Student: The target is the Thoeris protein ThsB TIR-like domain-containing protein, from bacteria: MTTPNIFISHRWAYADDYDKLVDKFEEYSFSYLDYSVPINDPLDEDKTNKIKIALKEQIRQCNYLIIFANMAMANSYWCKYEIEVATHFNKPILSIKPHGYAGNIPTFIQNADTEGGPVGFNTPAIIRKICNKLDHPIPSGV

The starting nanobody, numbered sequentially like the target, is: EVQLVESGGGVVQPGGSLRLSCVASRIPVGQSNMAWYRQTPGNQRDWLATIYIAGVTDYADSVKGRFTVSRDNAKNTVYLQMNSLRPEDTALYYCRDYQRHYWGQGTLVTVSS

Co-folded model of the target and the binder:
């Protein structure tokens, strides 16, 4: 496994923490393929079955999931589904406290975490957790 | 290295239409989530539309109903059809490979009377 497939649970409407994490991964030269599907939460159930099939396949192919430990993510229809699917496939799940987040850490997210989170938003530490779990070389400067 | 080349920008009157193209190299566009963004001077890039691997599409509220994202896997190209253009749609338009986070160079769209 030369390049890890990382699924980072987020929605277009709630992408600030995701954008920060992706920028930091690039800054530290962490090489990965982003398997995320940031589709917005549904207004209409008619399209959800196609989306569920696509999400299941991308999560099945991923090596590691990242979720953000805040109430907006805990209340997202697709974030809940992604966690359920990842748990079913026994994927590693790490939750991250958003930078500056002062709200409650949702119990649902705490219970889903398999990787010793929720952790603070410390990108070198996050990269080390992923690389150690996947037996993958840690980028220099991390 | 993935390269994305946008084209099809130009000057158009309000109410007009343009079709933007994003030609990809070194990856099949059908194997990545492909997104369109735009940027005005001094501002962050704004997400507009995504076509996912499964063919599902998603749009920002500001363009929903006016813009349509599509792809042609045989030509390895993603399109943005822009209808009912307004002066506020004037921007540099970028294509993005969301799997690898590569960006194209951008193509300029100017909507003016």
């Amino acid at each position: 496994m030369t390049t890890p497939n990382i699924f980072i649970s987020h929605r277009w409407a709630y992408a600030d923490d995701y954008d920060k994490l992706v920028d930091k991964f690039e800054e530290y030269s962490f090489s990965y393929l982003d398997y995320s599907v940031p589709i917005n939460d549904p207004l209409d159930e008619d399209k959800t079955n196609k989306i569920k099939i696509a999400l299941k396949e991308q999560i099945r192919q991923c090596n590691y999931l990242i979720i953000f430990a805040n109430m907006a993510m805990a209340n997202s229809y697709w974030c809940k589904y992604e966690i359920e699917v990842a748990t079913h496939f026994n994927k590693p799940i790490l939750s991250i406290k958003p930078h500056g987040y002062a709200g409650n850490i949702p119990t649902f997210i705490q219970n889903a975490d398999t990787e010793g989170g929720p952790v603070g938003f410390n990108t070198p530490a996050i990269i080390r957790k992923i690389c150690n779990k996947l037996d993958h070389p840690i980028p220099s400067g991390v | 290295e993935v390269q994305l080349v946008e084209s099809g920008g130009g000057v158009v009157q309000p109410g007009g239409s343009l079709r933007l193209s994003c030609v990809a190299s070194r990856i099949p566009v059908g194997q990545s989530n492909m997104a369109w963004y735009r940027q005005t001077p001094g501002n962050q890039r704004d997400w507009l539309a995504t076509i996912y691997i499964a063919g599902v599409t998603d749009y920002a509220d500001s363009v929903k109903g006016r813009f349509t994202v599509s792809r042609d896997n045989a030509k390895n190209t993603v399109y943005l059809q822009m209808n009912s253009l307004r002066p506020e749609d004037t921007a540099l338009y970028y294509c993005r490979d969301y799997q690898r986070h590569y960006w194209g160079q951008g193509t300029l769209v100017t909507v003016s009377s």

Tutor: Nothing here is measured; all structures and effects on binding are a model's predictions.

Student: Does Q99A make the nanobody a weaker binder?

Tutor: No, it is predicted to be much stronger, and becomes the working design. In CDR3, alanine keeps glutamine's backbone hydrogen bond to target D34 and its contact with L33, but loses Y35. The binder shifts away from target W12 and I39, while its N33 gains a hydrogen bond to target Q58 and its Q31 backbone one to Y35. The smaller side chain may allow this new seating.

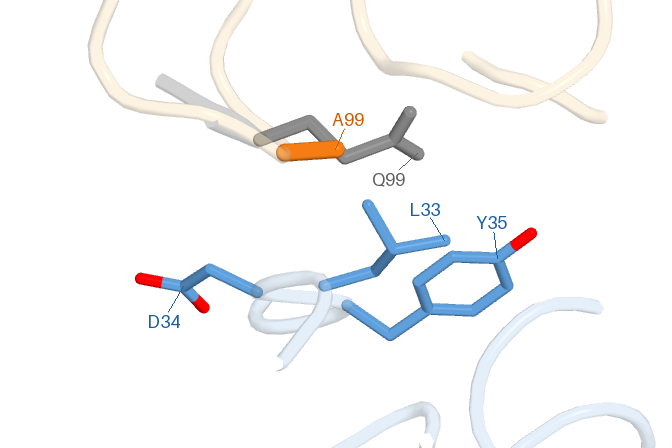
Q99A near target L33, D34 and Y35, with the old side chain gray, the new one orange and target residues blue. The close-ups each come from a single predicted structure, whose polar contacts are dashed; a bond that most other predictions lack is treated as absent in the text.

Student: Is Y98M an improvement over the working design?

Tutor: No, it is a large predicted step backward. This CDR3 tyrosine rests on target P38, whereas methionine meets W12. The binder moves, regaining contact with target I39 but losing Y35's bond to its Q31 and its contacts with target A54 and E57. That trade appears unfavourable.

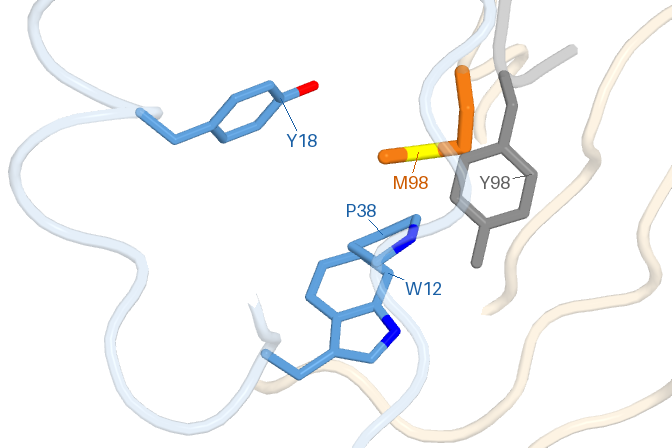
Y98M with target W12, Y18 and P38.

Student: Should Y52T bind worse than the working design?

Tutor: Yes, far worse in the prediction. The CDR2 tyrosine lies against target V37, I51 and A54; threonine only grazes V37 and A54. The pose changes, and binder I53 loses target Y35 and Q58. Threonine is probably too short to cover this hydrophobic patch.

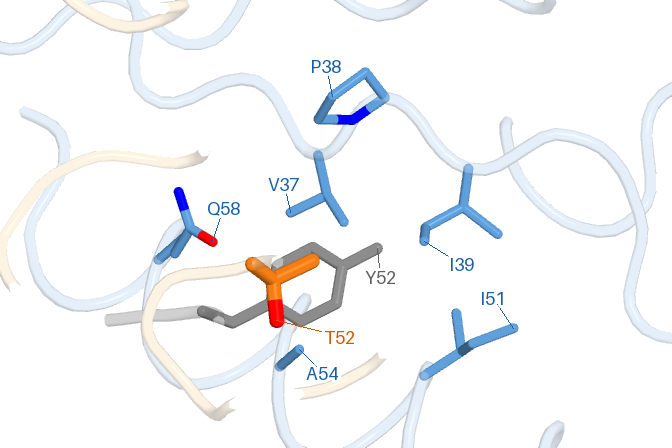
Y52T with target residues including V37, I51 and A54.

Student: Is H101N favourable or unfavourable for binding?

Tutor: Strongly unfavourable, as modelled. The CDR3 histidine sits against target V22 and D34 and hydrogen-bonds to D34. With asparagine, no reliable complex emerges. An amide can still donate a hydrogen bond, so the ring's particular shape may matter.

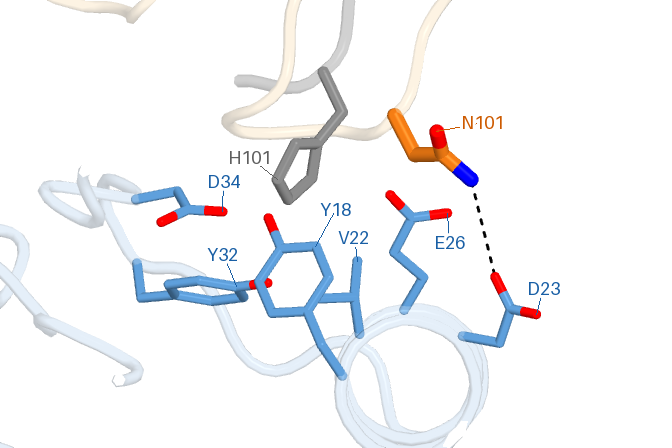
H101N with target residues including V22 and D34.

Student: What is your verdict on N33D, Y98F and R100S together?

Tutor: A major predicted hindrance. In the working design, N33 in CDR1 bonds to target Q58 and the S36 backbone, while binder Y98 and R100 touch target P38 and L33 respectively. The variant has no dependable placement, and I cannot assign the damage to any one substitution.

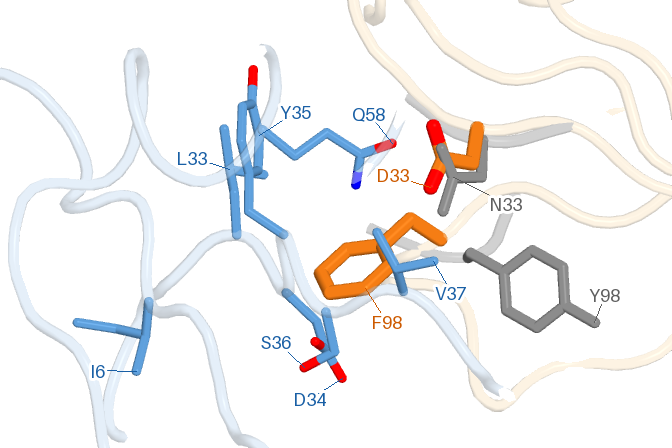
Y98F and N33D laid onto the earlier design's pose, near target residues including S36 and Q58.

Student: Do Q31S, N33D and I53L together weaken binding?

Tutor: Yes, predicted binding is much weaker. Binder Q31 bonds through its backbone to target Y35, and I53 in CDR2 leans on target Y35 and Q58; how their replacements would sit is uncertain. N33D appears again, and aspartate lacks asparagine's hydrogen-bond donor, so it is a suspect, though never isolated.

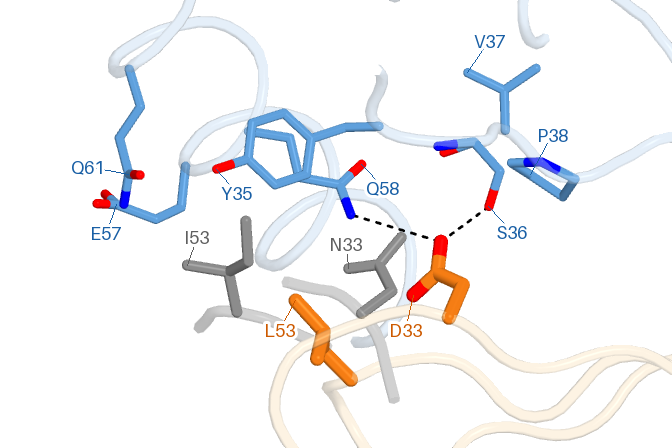
N33D and I53L with target residues including Y35, S36 and Q58.

Student: Does H101Y improve on the working design?

Tutor: No, it is computed to be far worse. The contacts with target V22 and D34 give way to an uncertain pose. Since both a smaller amide and a larger ring fare badly, this site seems to need histidine's combination of size and hydrogen-bonding geometry.

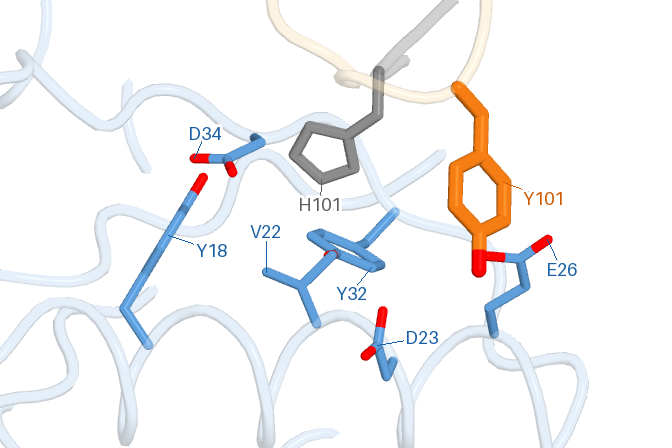
H101Y laid onto the earlier design's pose, near target residues including V22 and D34.

Student: Should the combination A54H, D58E and R100Y bind worse?

Tutor: Yes, it is expected to bind much worse. Beforehand, binder A54 in CDR2 touches target E57, D58 forms a salt bridge with target K47, and R100 contacts target L33. Afterwards, the binder cannot be placed with confidence. Crowding is possible, but the individual effects are unresolved.

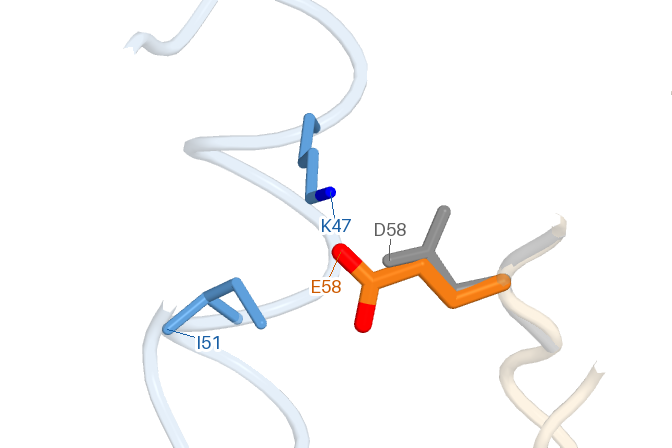
D58E laid onto the earlier design's pose, near target K47 and I51.

Student: Is D58F favourable or unfavourable?

Tutor: Favourable in the prediction, so it joins Q99A in the working design. This CDR2 position gives up its salt bridge with target K47, and the phenyl ring lies across K47, K50 and I51. Binder A54 also gains contact with target I53. Lysines have long hydrocarbon stems, and covering them and an isoleucine plausibly outweighs the charge pair.

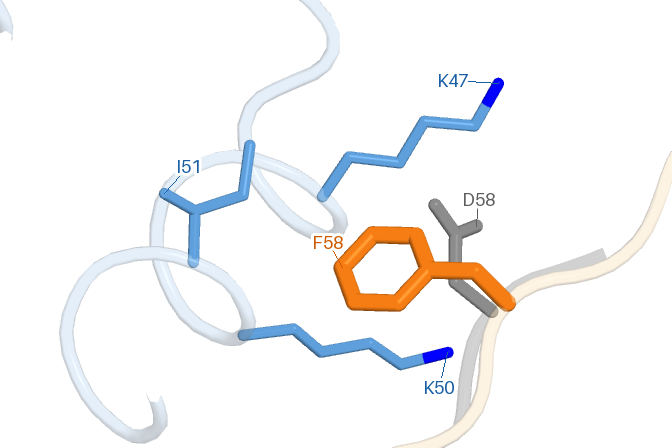
D58F with target K47, K50 and I51.

Student: Is Y98R a help, a hindrance or neither?

Tutor: A hindrance to predicted binding. Tyrosine now only brushes target D34, and arginine does the same. Elsewhere, binder V56 trades target K50 for A54, and binder A54 loses target I53. The contacts at position 98 itself do not explain the drop.

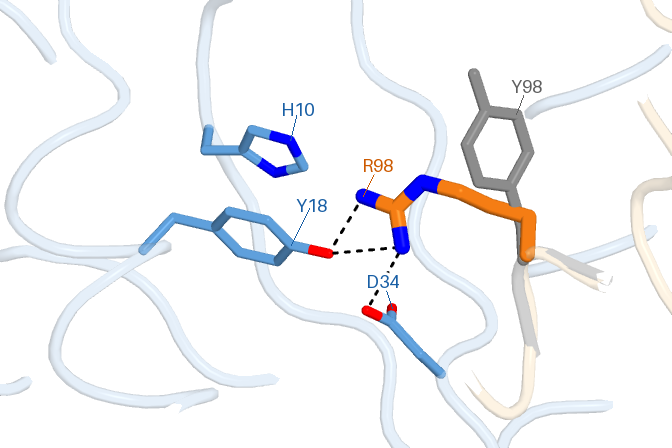
Y98R with target H10, Y18 and D34.

Student: Does Q31V make a weaker binder?

Tutor: Yes, weaker by prediction. Both glutamine and valine at this CDR1 position make the backbone hydrogen bond to target Y35, so the contacts offer no clear reason.

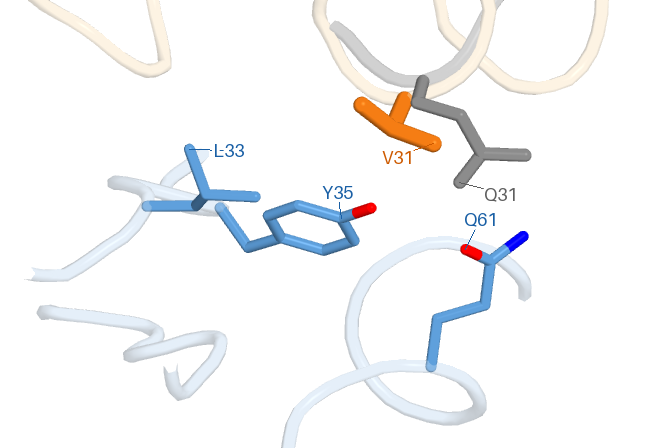
Q31V with target L33, Y35 and Q61.

Student: Is T57K an improvement?

Tutor: No, it is modelled as on par, and is not carried forward. This CDR2 residue bonds to target K50 through its backbone, which lysine does just as threonine does. That probably explains why the side chain matters little.

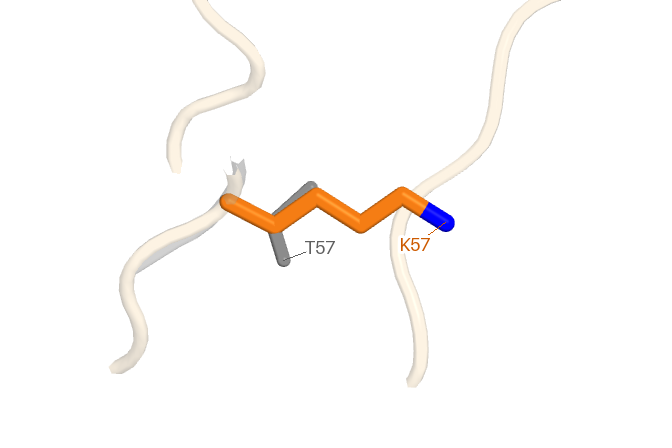
T57K, with no target residue close enough to be drawn.

Student: Should N33Y bind worse than the working design?

Tutor: No, predicted binding is about the same, and the working design stays. Tyrosine keeps the bond to the target's S36 backbone and replaces the hydrogen bond to Q58 with packing against Y35 and Q58. Binder Q31 swaps its bond to target Y35 for one to Q61, and the binder's I53 backbone bonds to Q58. Gains and losses seem to cancel.

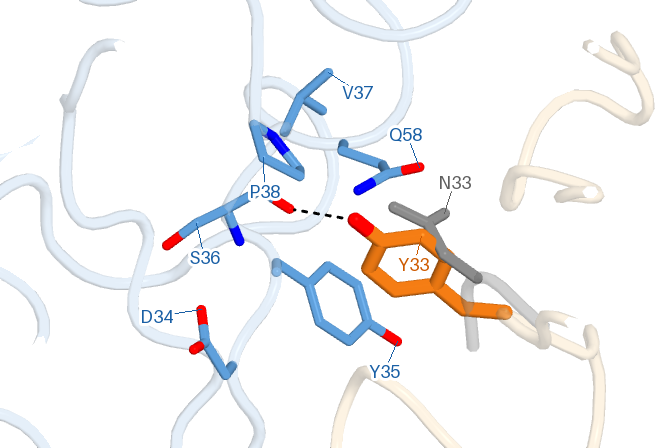
N33Y with target residues including Y35, S36 and Q58.

Student: Are N33T, Y98R and A99Q together favourable or unfavourable?

Tutor: Favourable, as computed, and all three enter the working design. Binder T33 keeps the bond to target Q58 but drops S36. R98 now rests on target P38, and Q99 keeps the backbone bond to D34 while packing there instead of on L33. Binder H101 gains a bond to target Y32, and the I53 backbone one to Q58, although F58 loses K47 and Q31 its bond to Y35. Y98R alone lowers predicted binding, and A99Q reverses an earlier gain, so context appears to matter; no single substitution can take the credit.

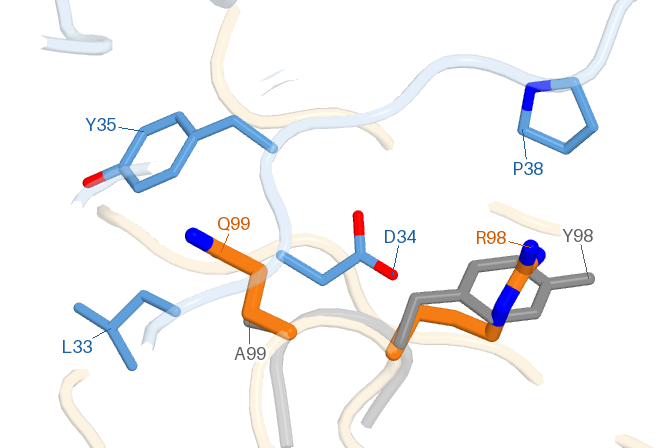
A99Q and Y98R with target L33, D34, Y35 and P38.

Student: What is your verdict on Y52Q, I53V and T57S together?

Tutor: A hindrance, the prediction says. Binder Q52 leaves target A54 for P38, while still touching V37. V53 meets target V37, A54 and Q58, but lacks isoleucine's contacts with Y35 and Q61 and its backbone bond to Q58. S57 has no lasting contact, losing target K50. The binder shifts, and T33 loses Q58 too. CDR2 seems to fit less well, though the causes cannot be separated.

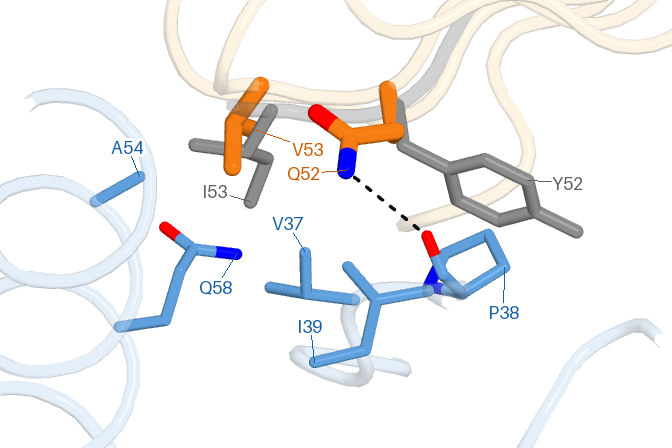
I53V and Y52Q, with the old binder laid onto the new pose, near target residues including V37, P38 and Q58.

Student: Which design is best overall?

Tutor: The one carrying N33T, D58F and Y98R, with position 99 back to glutamine. It has a confidently modelled interface and is predicted to bind far better than the start: EVQLVESGGGVVQPGGSLRLSCVASRIPVGQSTMAWYRQTPGNQRDWLATIYIAGVTFYADSVKGRFTVSRDNAKNTVYLQMNSLRPEDTALYYCRDRQRHYWGQGTLVTVSS

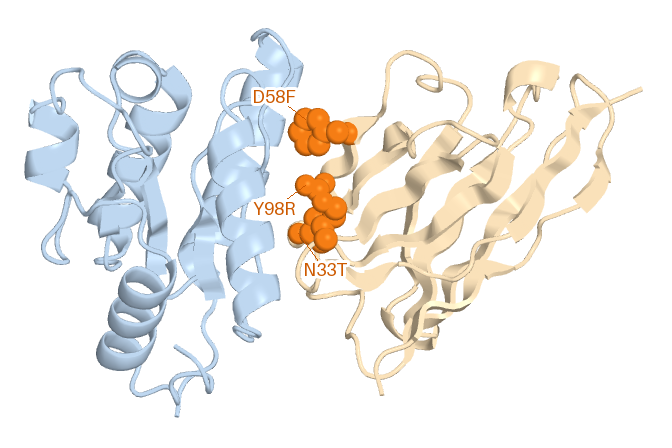
The whole final complex, with the target pale blue, the binder pale orange and side chains that differ from the start as orange spheres.

Student: What does this target want from a binder?

Tutor: The predictions favor covering two neighbouring surfaces. Along the target helix from K50 to Q61, they favor hydrophobic CDR2 side chains: F58 on K50 and I51, Y52 bridging to loop residue V37, and I53 against Y35, Q58 and Q61. Binder T33 adds a hydrogen bond to target Q58.

At the target loop from Y32 to P38, they favor histidine at binder position 101, bonding to Y32 and D34 and resting on nearby V22. Binder 99 supplies a backbone bond to D34, with R98 and R100 against P38 and L33. The preferred side chains at 98 and 99 appear to depend on the rest of the design, while 57 tolerates lysine.

They argue against shrinking binder Y52 to threonine, replacing H101 with asparagine or tyrosine, and making Q31V, Y98M or Y98R on their own. N33D deserves caution, although the evidence comes only from combinations.